# Editing a nanobody against an SCP-2 family protein

The target is an SCP-2 sterol transfer family protein from Micromonosporaceae.

Target sequence: MSEVTTRFFHSLGERAPELLPRRIHGTMRFDLQRGTEISYWFIAMRHGNMVVSQDQRDADCVVHVSEALFDRFTTGEANVISAMIRTECVLDGDIPLLMMFRRFFPAAPDAIDPRRMVRERQSR

Starting nanobody, numbered sequentially along the chain: DVQLVESGGGLVQPGGSLRLSCAASESISSKWSMAWYRQGPGEQRELVAVIFSNGIIKYADSVKGRFTISRDNAKNMVYLLMSNLRPEDTAVYYCNRHGHSPWGQGTQVTVSS

This is the structural model for those sequences.
């Protein structure tokens, strides 16, 4: 199991107050493929809180992706939407839930954050 | 809840063919990846084939070239066409959304002379 991946999931609870809108409720599961094995990460989101476990529980939205590619999402070296378009990962169920969850993935080091660009223009 | 009923199993000679069917009690939305699993005597359940919601198909190495998964969303059906069957394909076969529970009763496939 990747150290980067484990650190990412364990950080979600402390980051949720800043990034998870309080009205968002639902469950996600990431199915991370490594060879013939799958690691499961289950996330429950409720009232601005996130609870994470490694149980294979049913979820409203499931993301199927290799562990190697997921590591690159957590470092900003890859983008989950681009990977989905290239069919390198698959989304099942409630896709809008993933669109909200994207906030927890970092941008690439050189990438321009659209939200940052809007804020900068408005401050002028 | 989605209820899934497998059928089409039976006794077949080595080299034979069978087509398994999976009927859902509700519409299987194109939003969900579907899979066939199997469990042989005294073995853990293993993934056999997946048809992902984006249309990509994957097979276990042991069945590549012999099995074909397909789906018919209008009929709420998923199929597994099994060709050139071998004794080691003997198992109870299950259908489900990929990585989900609960499991149906399954359908027994027995490949024997």
């Amino acid at each position: 199991m990747s150290e980067v991946t484990t650190r990412f999931f364990h950080s979600l609870g402390e980051r949720a107050p800043e990034l998870l809108p309080r009205r968002i409720h639902g469950t996600m599961r990431f199915d991370l493929q490594r060879g013939t094995e799958i690691s499961y990460w289950f996330i429950a989101m409720r009232h601005g809180n996130m609870v994470v476990s490694q149980d294979q529980r049913d979820a409203d939205c499931v993301v199927h992706v290799s562990e190697a590619l997921f590591d690159r999402f957590t470092t900003g070296e890859a983008n989950v939407i681009s990977a989905m378009i290239r069919t390198e990962c698959v989304l099942d169920g409630d896709i809008p839930l993933l669109m909200m969850f994207r906030r927890f993935f970092p941008a690439a080091p050189d990438a321009i954050d659209p939200r940052r660009m809007v804020r900068e223009r408005q401050s002028r | 809840d989605v209820q899934l009923v497998e059928s089409g199993g039976g006794l077949v000679q080595p080299g034979g063919s069978l087509r398994l069917s999976c009927a859902a009690s509700e519409s299987i939305s194109s939003k969900w990846s579907m899979a066939w699993y199997r469990q042989g005597p005294g073995e853990q359940r293993e993934l056999v084939a997946v048809i992902f919601s984006n249309g990509i198909i994957k097979y276990a190495d042991s069945v590549k070239g012999r099995f074909t998964i397909s789906r018919d969303n209008a009929k709420n059906m998923v199929y597994l066409l099994m060709s050139n069957l071998r004794p080691e394909d003997t198992a109870v076969y299950y259908c489900n959304r990929h990585g989900h529970s609960p499991w149906g009763q399954g359908t027994q496939v027995t490949v024997s002379s």

All structures and effects on binding described here are computed predictions, untested by experiment.

## K31I

K31I, in the binder's CDR1, is strongly disfavored relative to the starting design, our first baseline. K31 makes a backbone-to-backbone hydrogen bond with target G93, whereas the mutant cannot be placed reliably. Isoleucine has the same backbone groups, so the contact alone does not explain this.

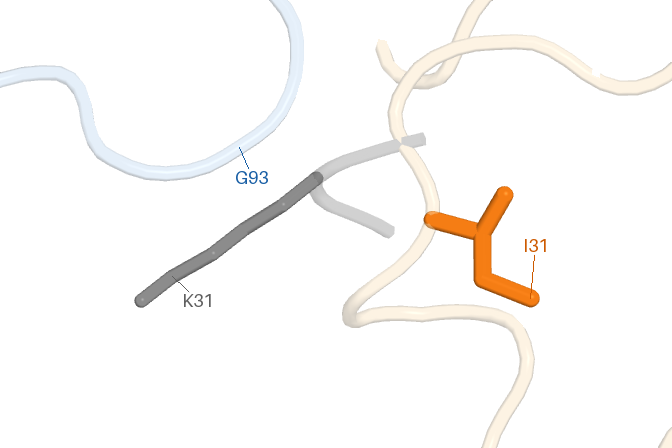
K31I near target G93, overlaid on the baseline pose, with the old side chain gray, the new one orange and target residues blue. In every panel, a dashed line is a polar contact in that particular model; the text goes by what most predictions agree on, which may be fewer bonds.

## I56V

The CDR2 edit I56V leaves the ranking essentially unchanged, and the baseline stays. I56 rests against target T87, while the shorter valine makes no consistent contact. That bit of packing apparently contributes little.

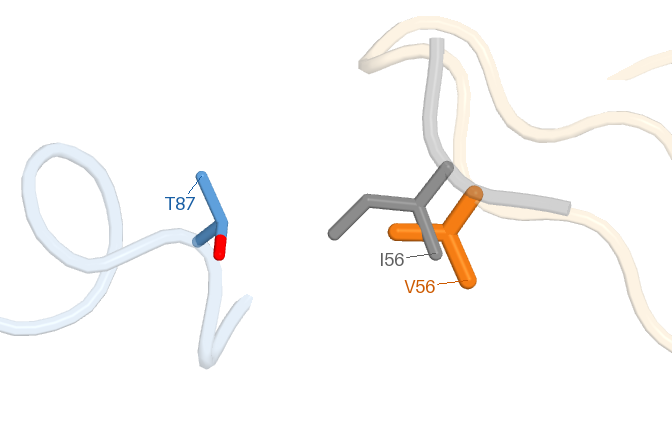
I56V beside target T87.

## S101T

S101T, in CDR3, is predicted to improve binding and becomes the baseline. The serine's backbone hydrogen-bonds to target D58, yet threonine, with its extra methyl group, only grazes that residue. The contacts do not account for the gain.

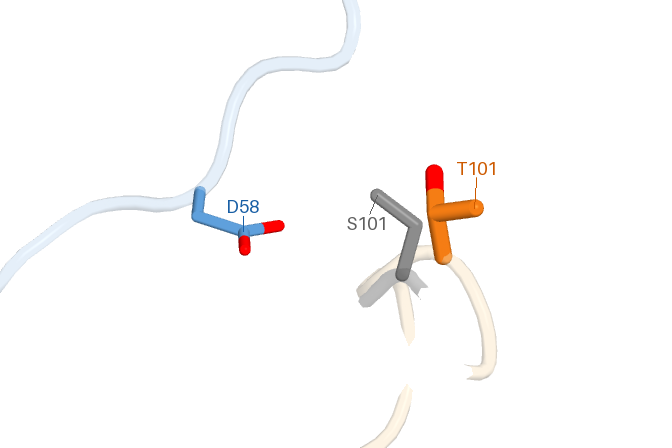
S101T beside target D58.

## H100S

The calculation favors H100S, which is carried forward. In CDR3, histidine lies against target D58, while serine hydrogen-bonds to both D58 and target R29. A small polar group may fit better between these charged residues.

Other contacts shift too. Binder T101 gains hydrogen bonds to the backbone of target Q56, and binder S53 to that of target L91. Binder W32 loses its packing with target D60, and binder G99 its bond to R29.

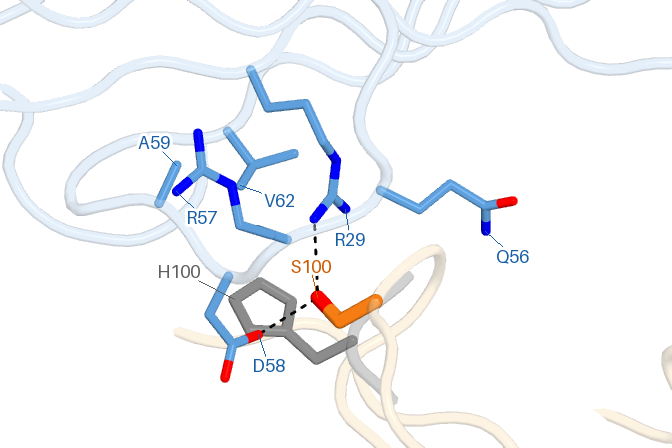
H100S among target R29, Q56 and D58.

## K31T

K31T is expected to be a much weaker binder, so lysine stays. The backbone bond to target G93 survives, leaving the loss unexplained by contacts. Threonine and isoleucine both branch close to the backbone, which might disturb the shape of CDR1, or lysine's charge may matter.

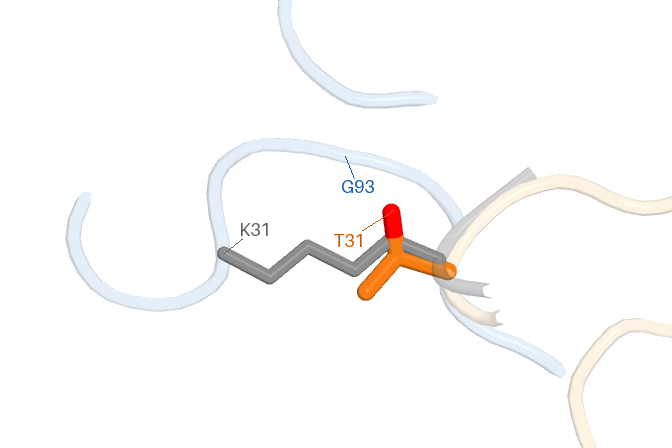
K31T beside target G93.

## S100N

S100N ranks about level with the baseline and is not adopted. Asparagine preserves the hydrogen bonds to target R29 and D58, suggesting that either compact polar residue serves here. Binder T101 loses its bonds to the target Q56 backbone at no apparent net cost.

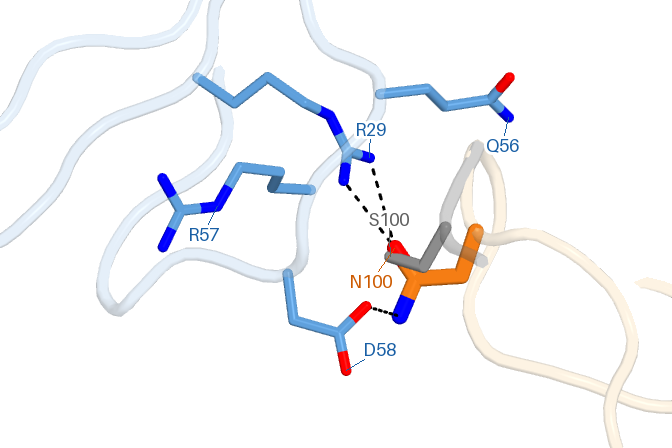
S100N with target R29, Q56 and D58.

## I56E

I56E ranks lower, and isoleucine is retained. Both side chains only brush target T87, and the mutant adds packing between binder S100 and target D58. Neither observation explains the drop. Since valine is tolerated, the cost may come from bringing a negative charge toward a target surface rich in aspartates.

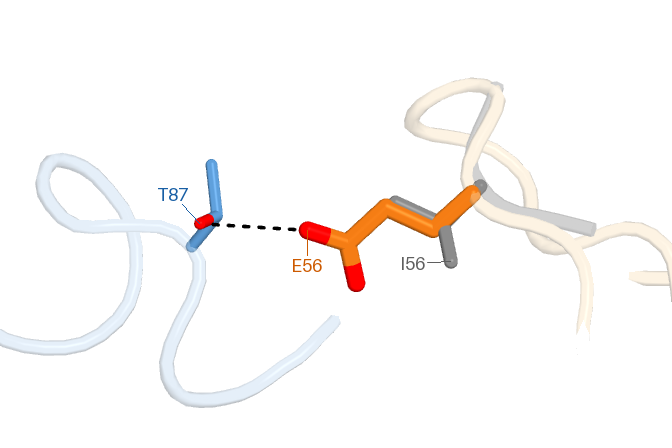
I56E beside target T87.

## S53G

S53G, in CDR2, is predicted to destabilize the complex severely and is discarded. S53 hydrogen-bonds to target D92 and the backbone of target L91, both in a strand. With glycine, no dependable binding arrangement emerges, plausibly because the hydroxyl that secures this loop is gone.

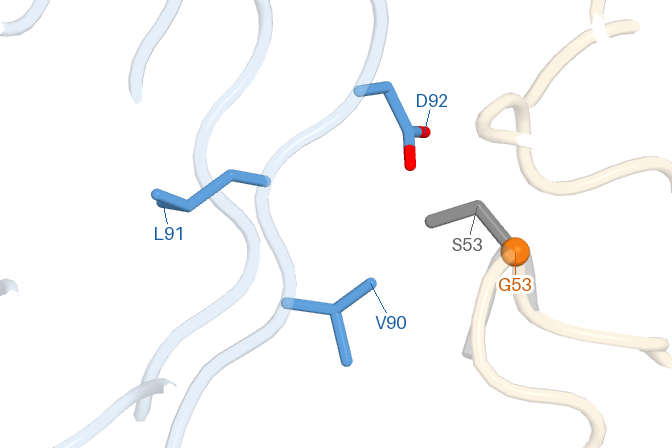
S53G overlaid on the baseline pose near target V90, L91 and D92.

## G99V

The CDR3 edit G99V ranks far lower and is set aside. Glycine's backbone hydrogen-bonds to target Q56, while valine's bonds to target R29 and its side chain meets target Y40. Meanwhile, binder S100 loses its bond to R29, and binder T101 its bonds to Q56. The added bulk probably rearranges the loop at a cost that the new packing cannot repay.

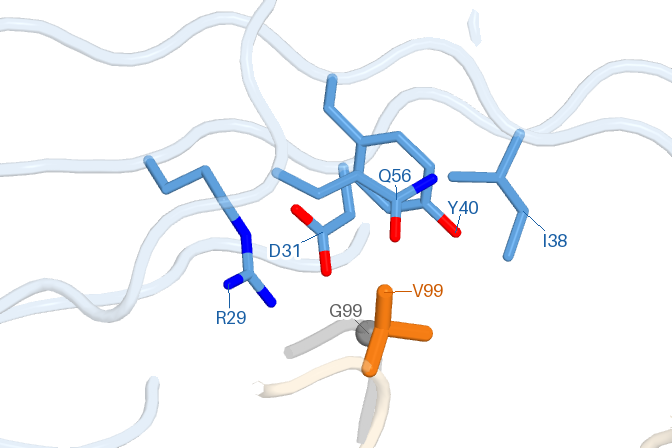
G99V among target R29, Y40 and Q56.

## S53Y

S53Y is heavily disfavored, leaving the baseline unchanged. Serine's bonds to target L91 and D92 give way to an uncertain placement of the nanobody. Tyrosine has a hydroxyl too, but at the far end of a large ring. Together with the glycine result, this suggests a need for a hydrogen-bonding group close to the backbone.

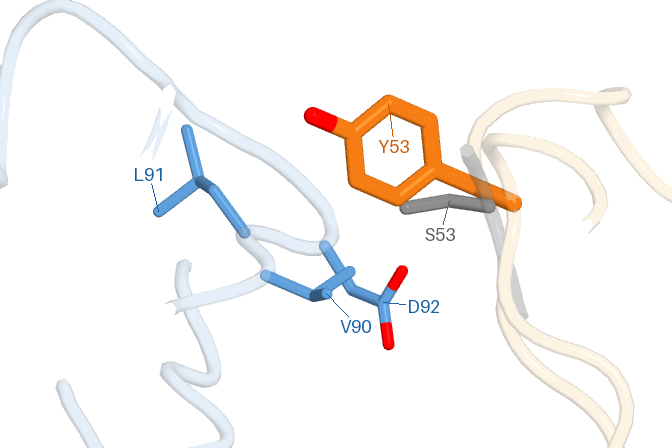
S53Y near target V90, L91 and D92.

## W32R

W32R, in CDR1, is predicted to impair binding greatly and is not kept. Tryptophan lies against target D92 and G93. Arginine instead forms a salt bridge with target D58 and a hydrogen bond to the target A59 backbone. Binder S100 loses its bond to D58, and binder T101 a bond to target Q56. The new charge pair apparently cannot make up for the lost ring packing and the disturbance to CDR3.

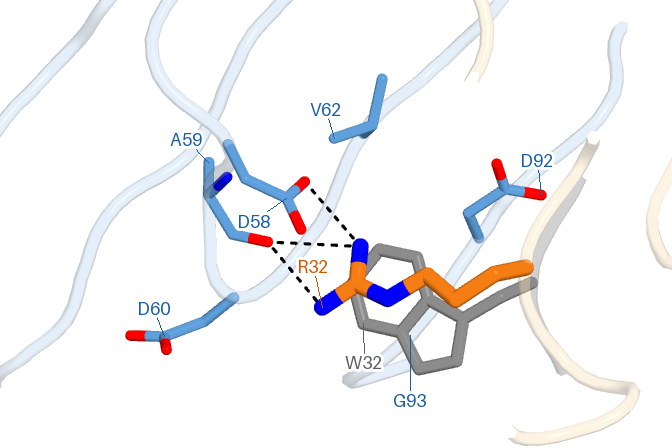
W32R with target D58, A59, D92 and G93.

## K31R, S33R and I56L

Together, K31R, S33R and I56L rank far below the baseline and are dropped. In the baseline, K31 bonds to target G93, S33 bonds to target D92 through both backbone and side chain, and I56 grazes target T87. The mutant has no reliable pose. Arginine could crowd the close approach of S33 to D92, but no edit is isolated.

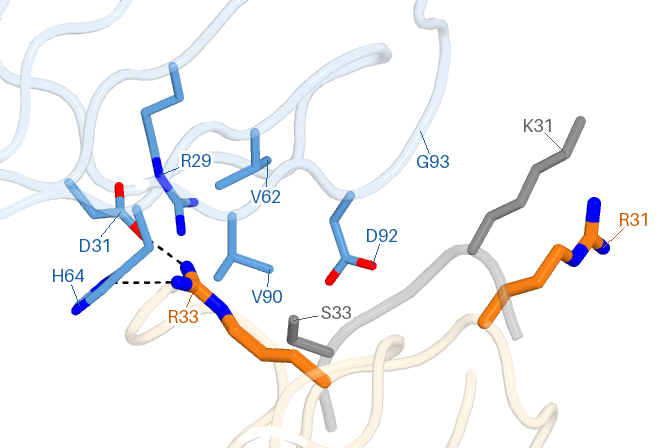
S33R and K31R near target V90, D92 and G93.

## W32F, I57L and H98Y

The combination of W32F, I57L and H98Y is predicted to stabilize the complex, and all three enter the baseline. Phenylalanine keeps tryptophan's packing against target D92 and G93. In CDR3, tyrosine keeps histidine's packing against target H64 and its backbone bond to target R29. Position 57, in CDR2, has no consistent target contact before or after.

Binder S100 loses its bond to R29, and binder T101 its bonds to target Q56, so those appear dispensable. The new rings may fit better, but the contacts do not explain the gain, and no single edit can be credited.

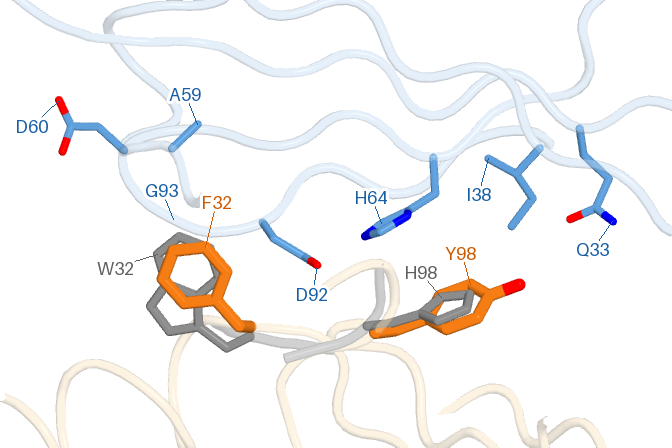
W32F and H98Y with target H64, D92 and G93.

## F32M

F32M is expected to be a far weaker binder, so phenylalanine remains. The ring covers target D92 and G93, whereas the methionine mutant cannot be positioned with confidence. Methionine is hydrophobic but flexible. Since arginine also fares badly, this site seems to prefer a flat aromatic surface.

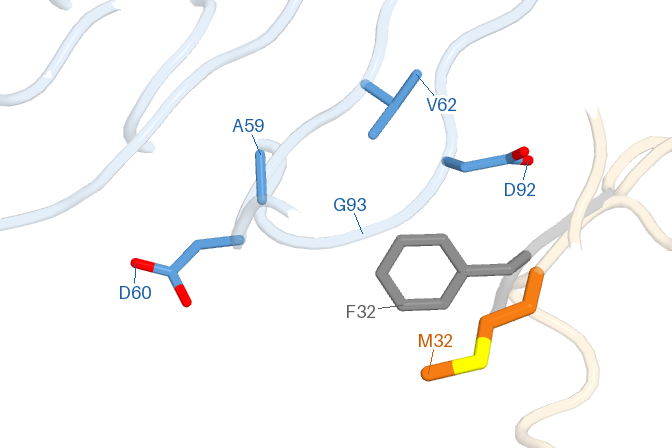
F32M near target D60, D92 and G93.

## S33F, Y98K and S100T

The calculation strongly disfavors S33F, Y98K and S100T together, and none is kept. Before the edits, S33 bonds to target D92, Y98 contacts target R29 and H64, and S100 bonds to target D58. Afterward, the pose is uncertain. Bulk at position 33 or a positive charge near R29 could be responsible, but the effects cannot be separated.

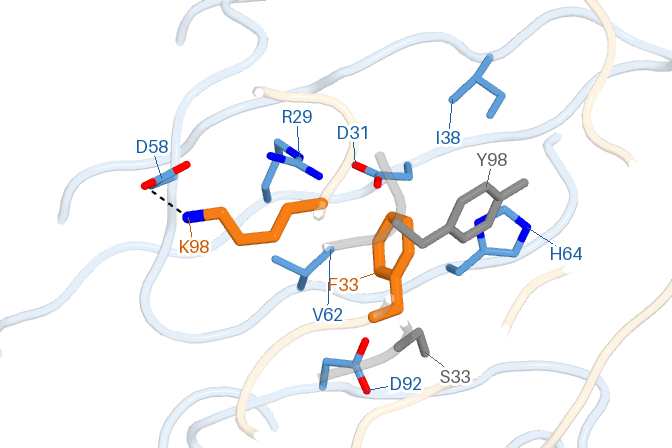
Y98K and S33F near target R29, H64 and D92.

## N54G, R97L and G99I

N54G, R97L and G99I are jointly predicted to impair binding severely, so the baseline stands. N54, in CDR2, rests on target V90. In CDR3, R97 packs and forms a salt bridge with target D58, and G99 bonds to target Q56. No convincing pose remains in the mutant. Isoleucine at 99 echoes the disfavored valine, but the lost packing or salt bridge could matter as much.

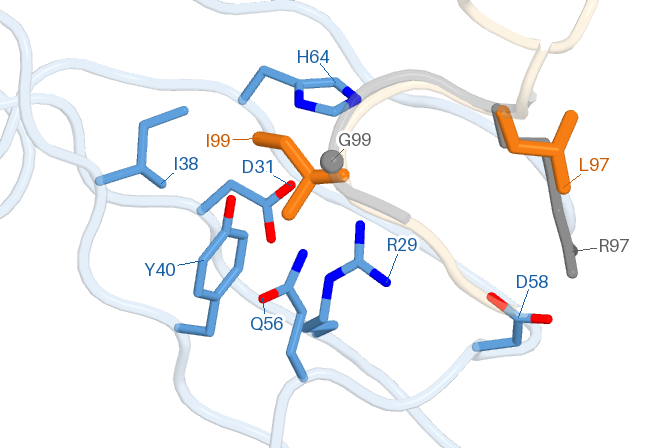
G99I and R97L overlaid on the baseline pose near target R29, Y40, Q56 and D58.

## F52S

F52S, in CDR2, ranks much lower and is discarded. Phenylalanine spans target H64 and V90, both on strands, while the serine mutant finds no trustworthy placement. A small polar side chain probably leaves this patch uncovered.

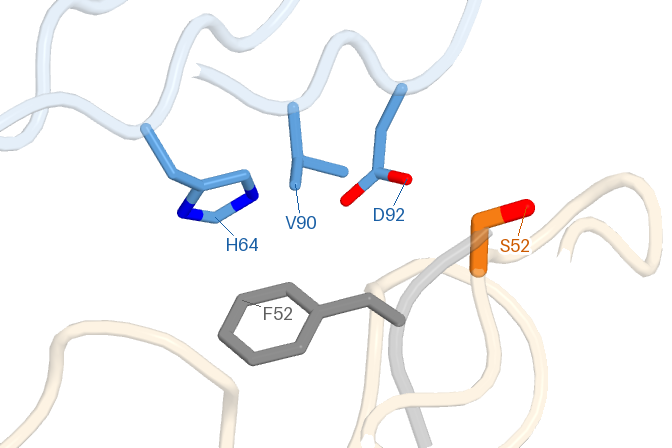
F52S near target H64, V90 and D92.

## N54Y

N54Y is predicted to be strongly destabilizing for the complex, and asparagine stays. N54 sits against target V90, but with tyrosine the binding arrangement becomes uncertain. A larger ring might seem suited to a hydrophobic neighbor, yet there may be too little room for it.

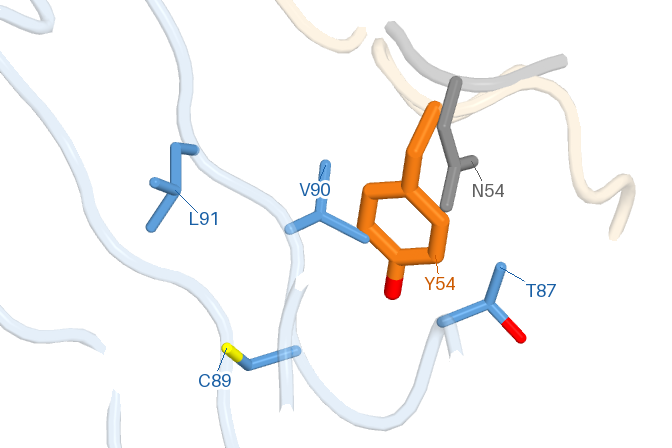
N54Y overlaid on the baseline pose near target T87, V90 and L91.

## S33A

S33A ranks far lower and is not adopted. Alanine keeps the backbone bond to target D92 but loses the side-chain bond. Binder S53 gains a backbone bond to D92, and binder R97 a bond to the target A59 backbone, without rescuing the result. Because the edit removes only a hydroxyl, that group's pairing with the aspartate is probably central.

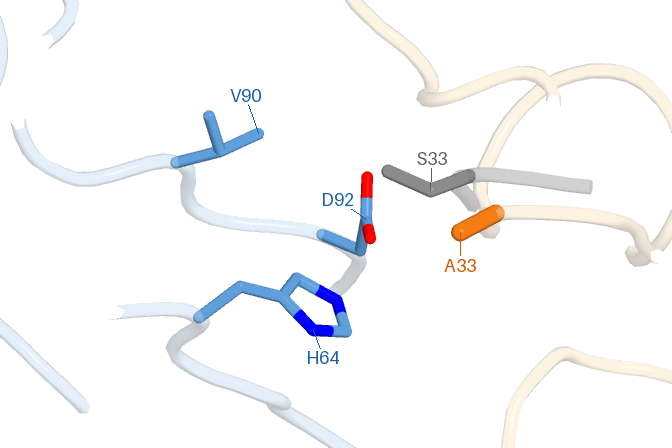
S33A with target H64, V90 and D92.

## The resulting design

The best design carries W32F, I57L, H98Y, H100S and S101T. It ranks far above the starting nanobody, and its interface is predicted with confidence.

Final sequence: DVQLVESGGGLVQPGGSLRLSCAASESISSKFSMAWYRQGPGEQRELVAVIFSNGILKYADSVKGRFTISRDNAKNMVYLLMSNLRPEDTAVYYCNRYGSTPWGQGTQVTVSS

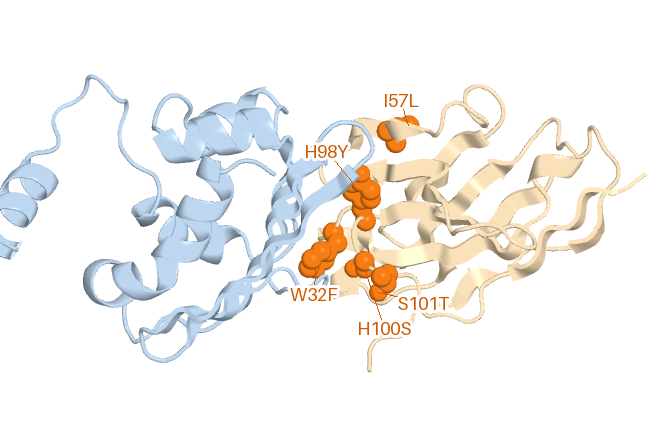
The whole final complex, with the target pale blue, the binder pale orange and side chains that differ from the start as orange spheres.

## What this target wants from a binder

The predictions favor short hydrogen-bonding side chains around target D92, supplied by binder S33 and S53. They also favor aromatic packing nearby: binder F32 against target D92 and G93, and binder F52 against target H64 and V90. Binder K31, at target G93, and N54, at target V90, are best preserved, although the reasons are less clear.

In CDR3, the calculations favor glycine at 99 beside target Q56, serine or asparagine at 100 facing target D58, and threonine over serine at 101. Binder R97 pairs with D58 and Y98 lies against target H64, though neither is tested alone. Binder position 56 accepts isoleucine or valine.

The changes predicted to hurt are removing the hydroxyl at binder position 33 or 53, giving up the ring at 32 or 52, adding bulk at 53, 54 or 99, placing isoleucine or threonine at 31, and putting glutamate at 56. In these models, a new salt bridge or packing contact is no guarantee of improvement when it displaces an existing interaction.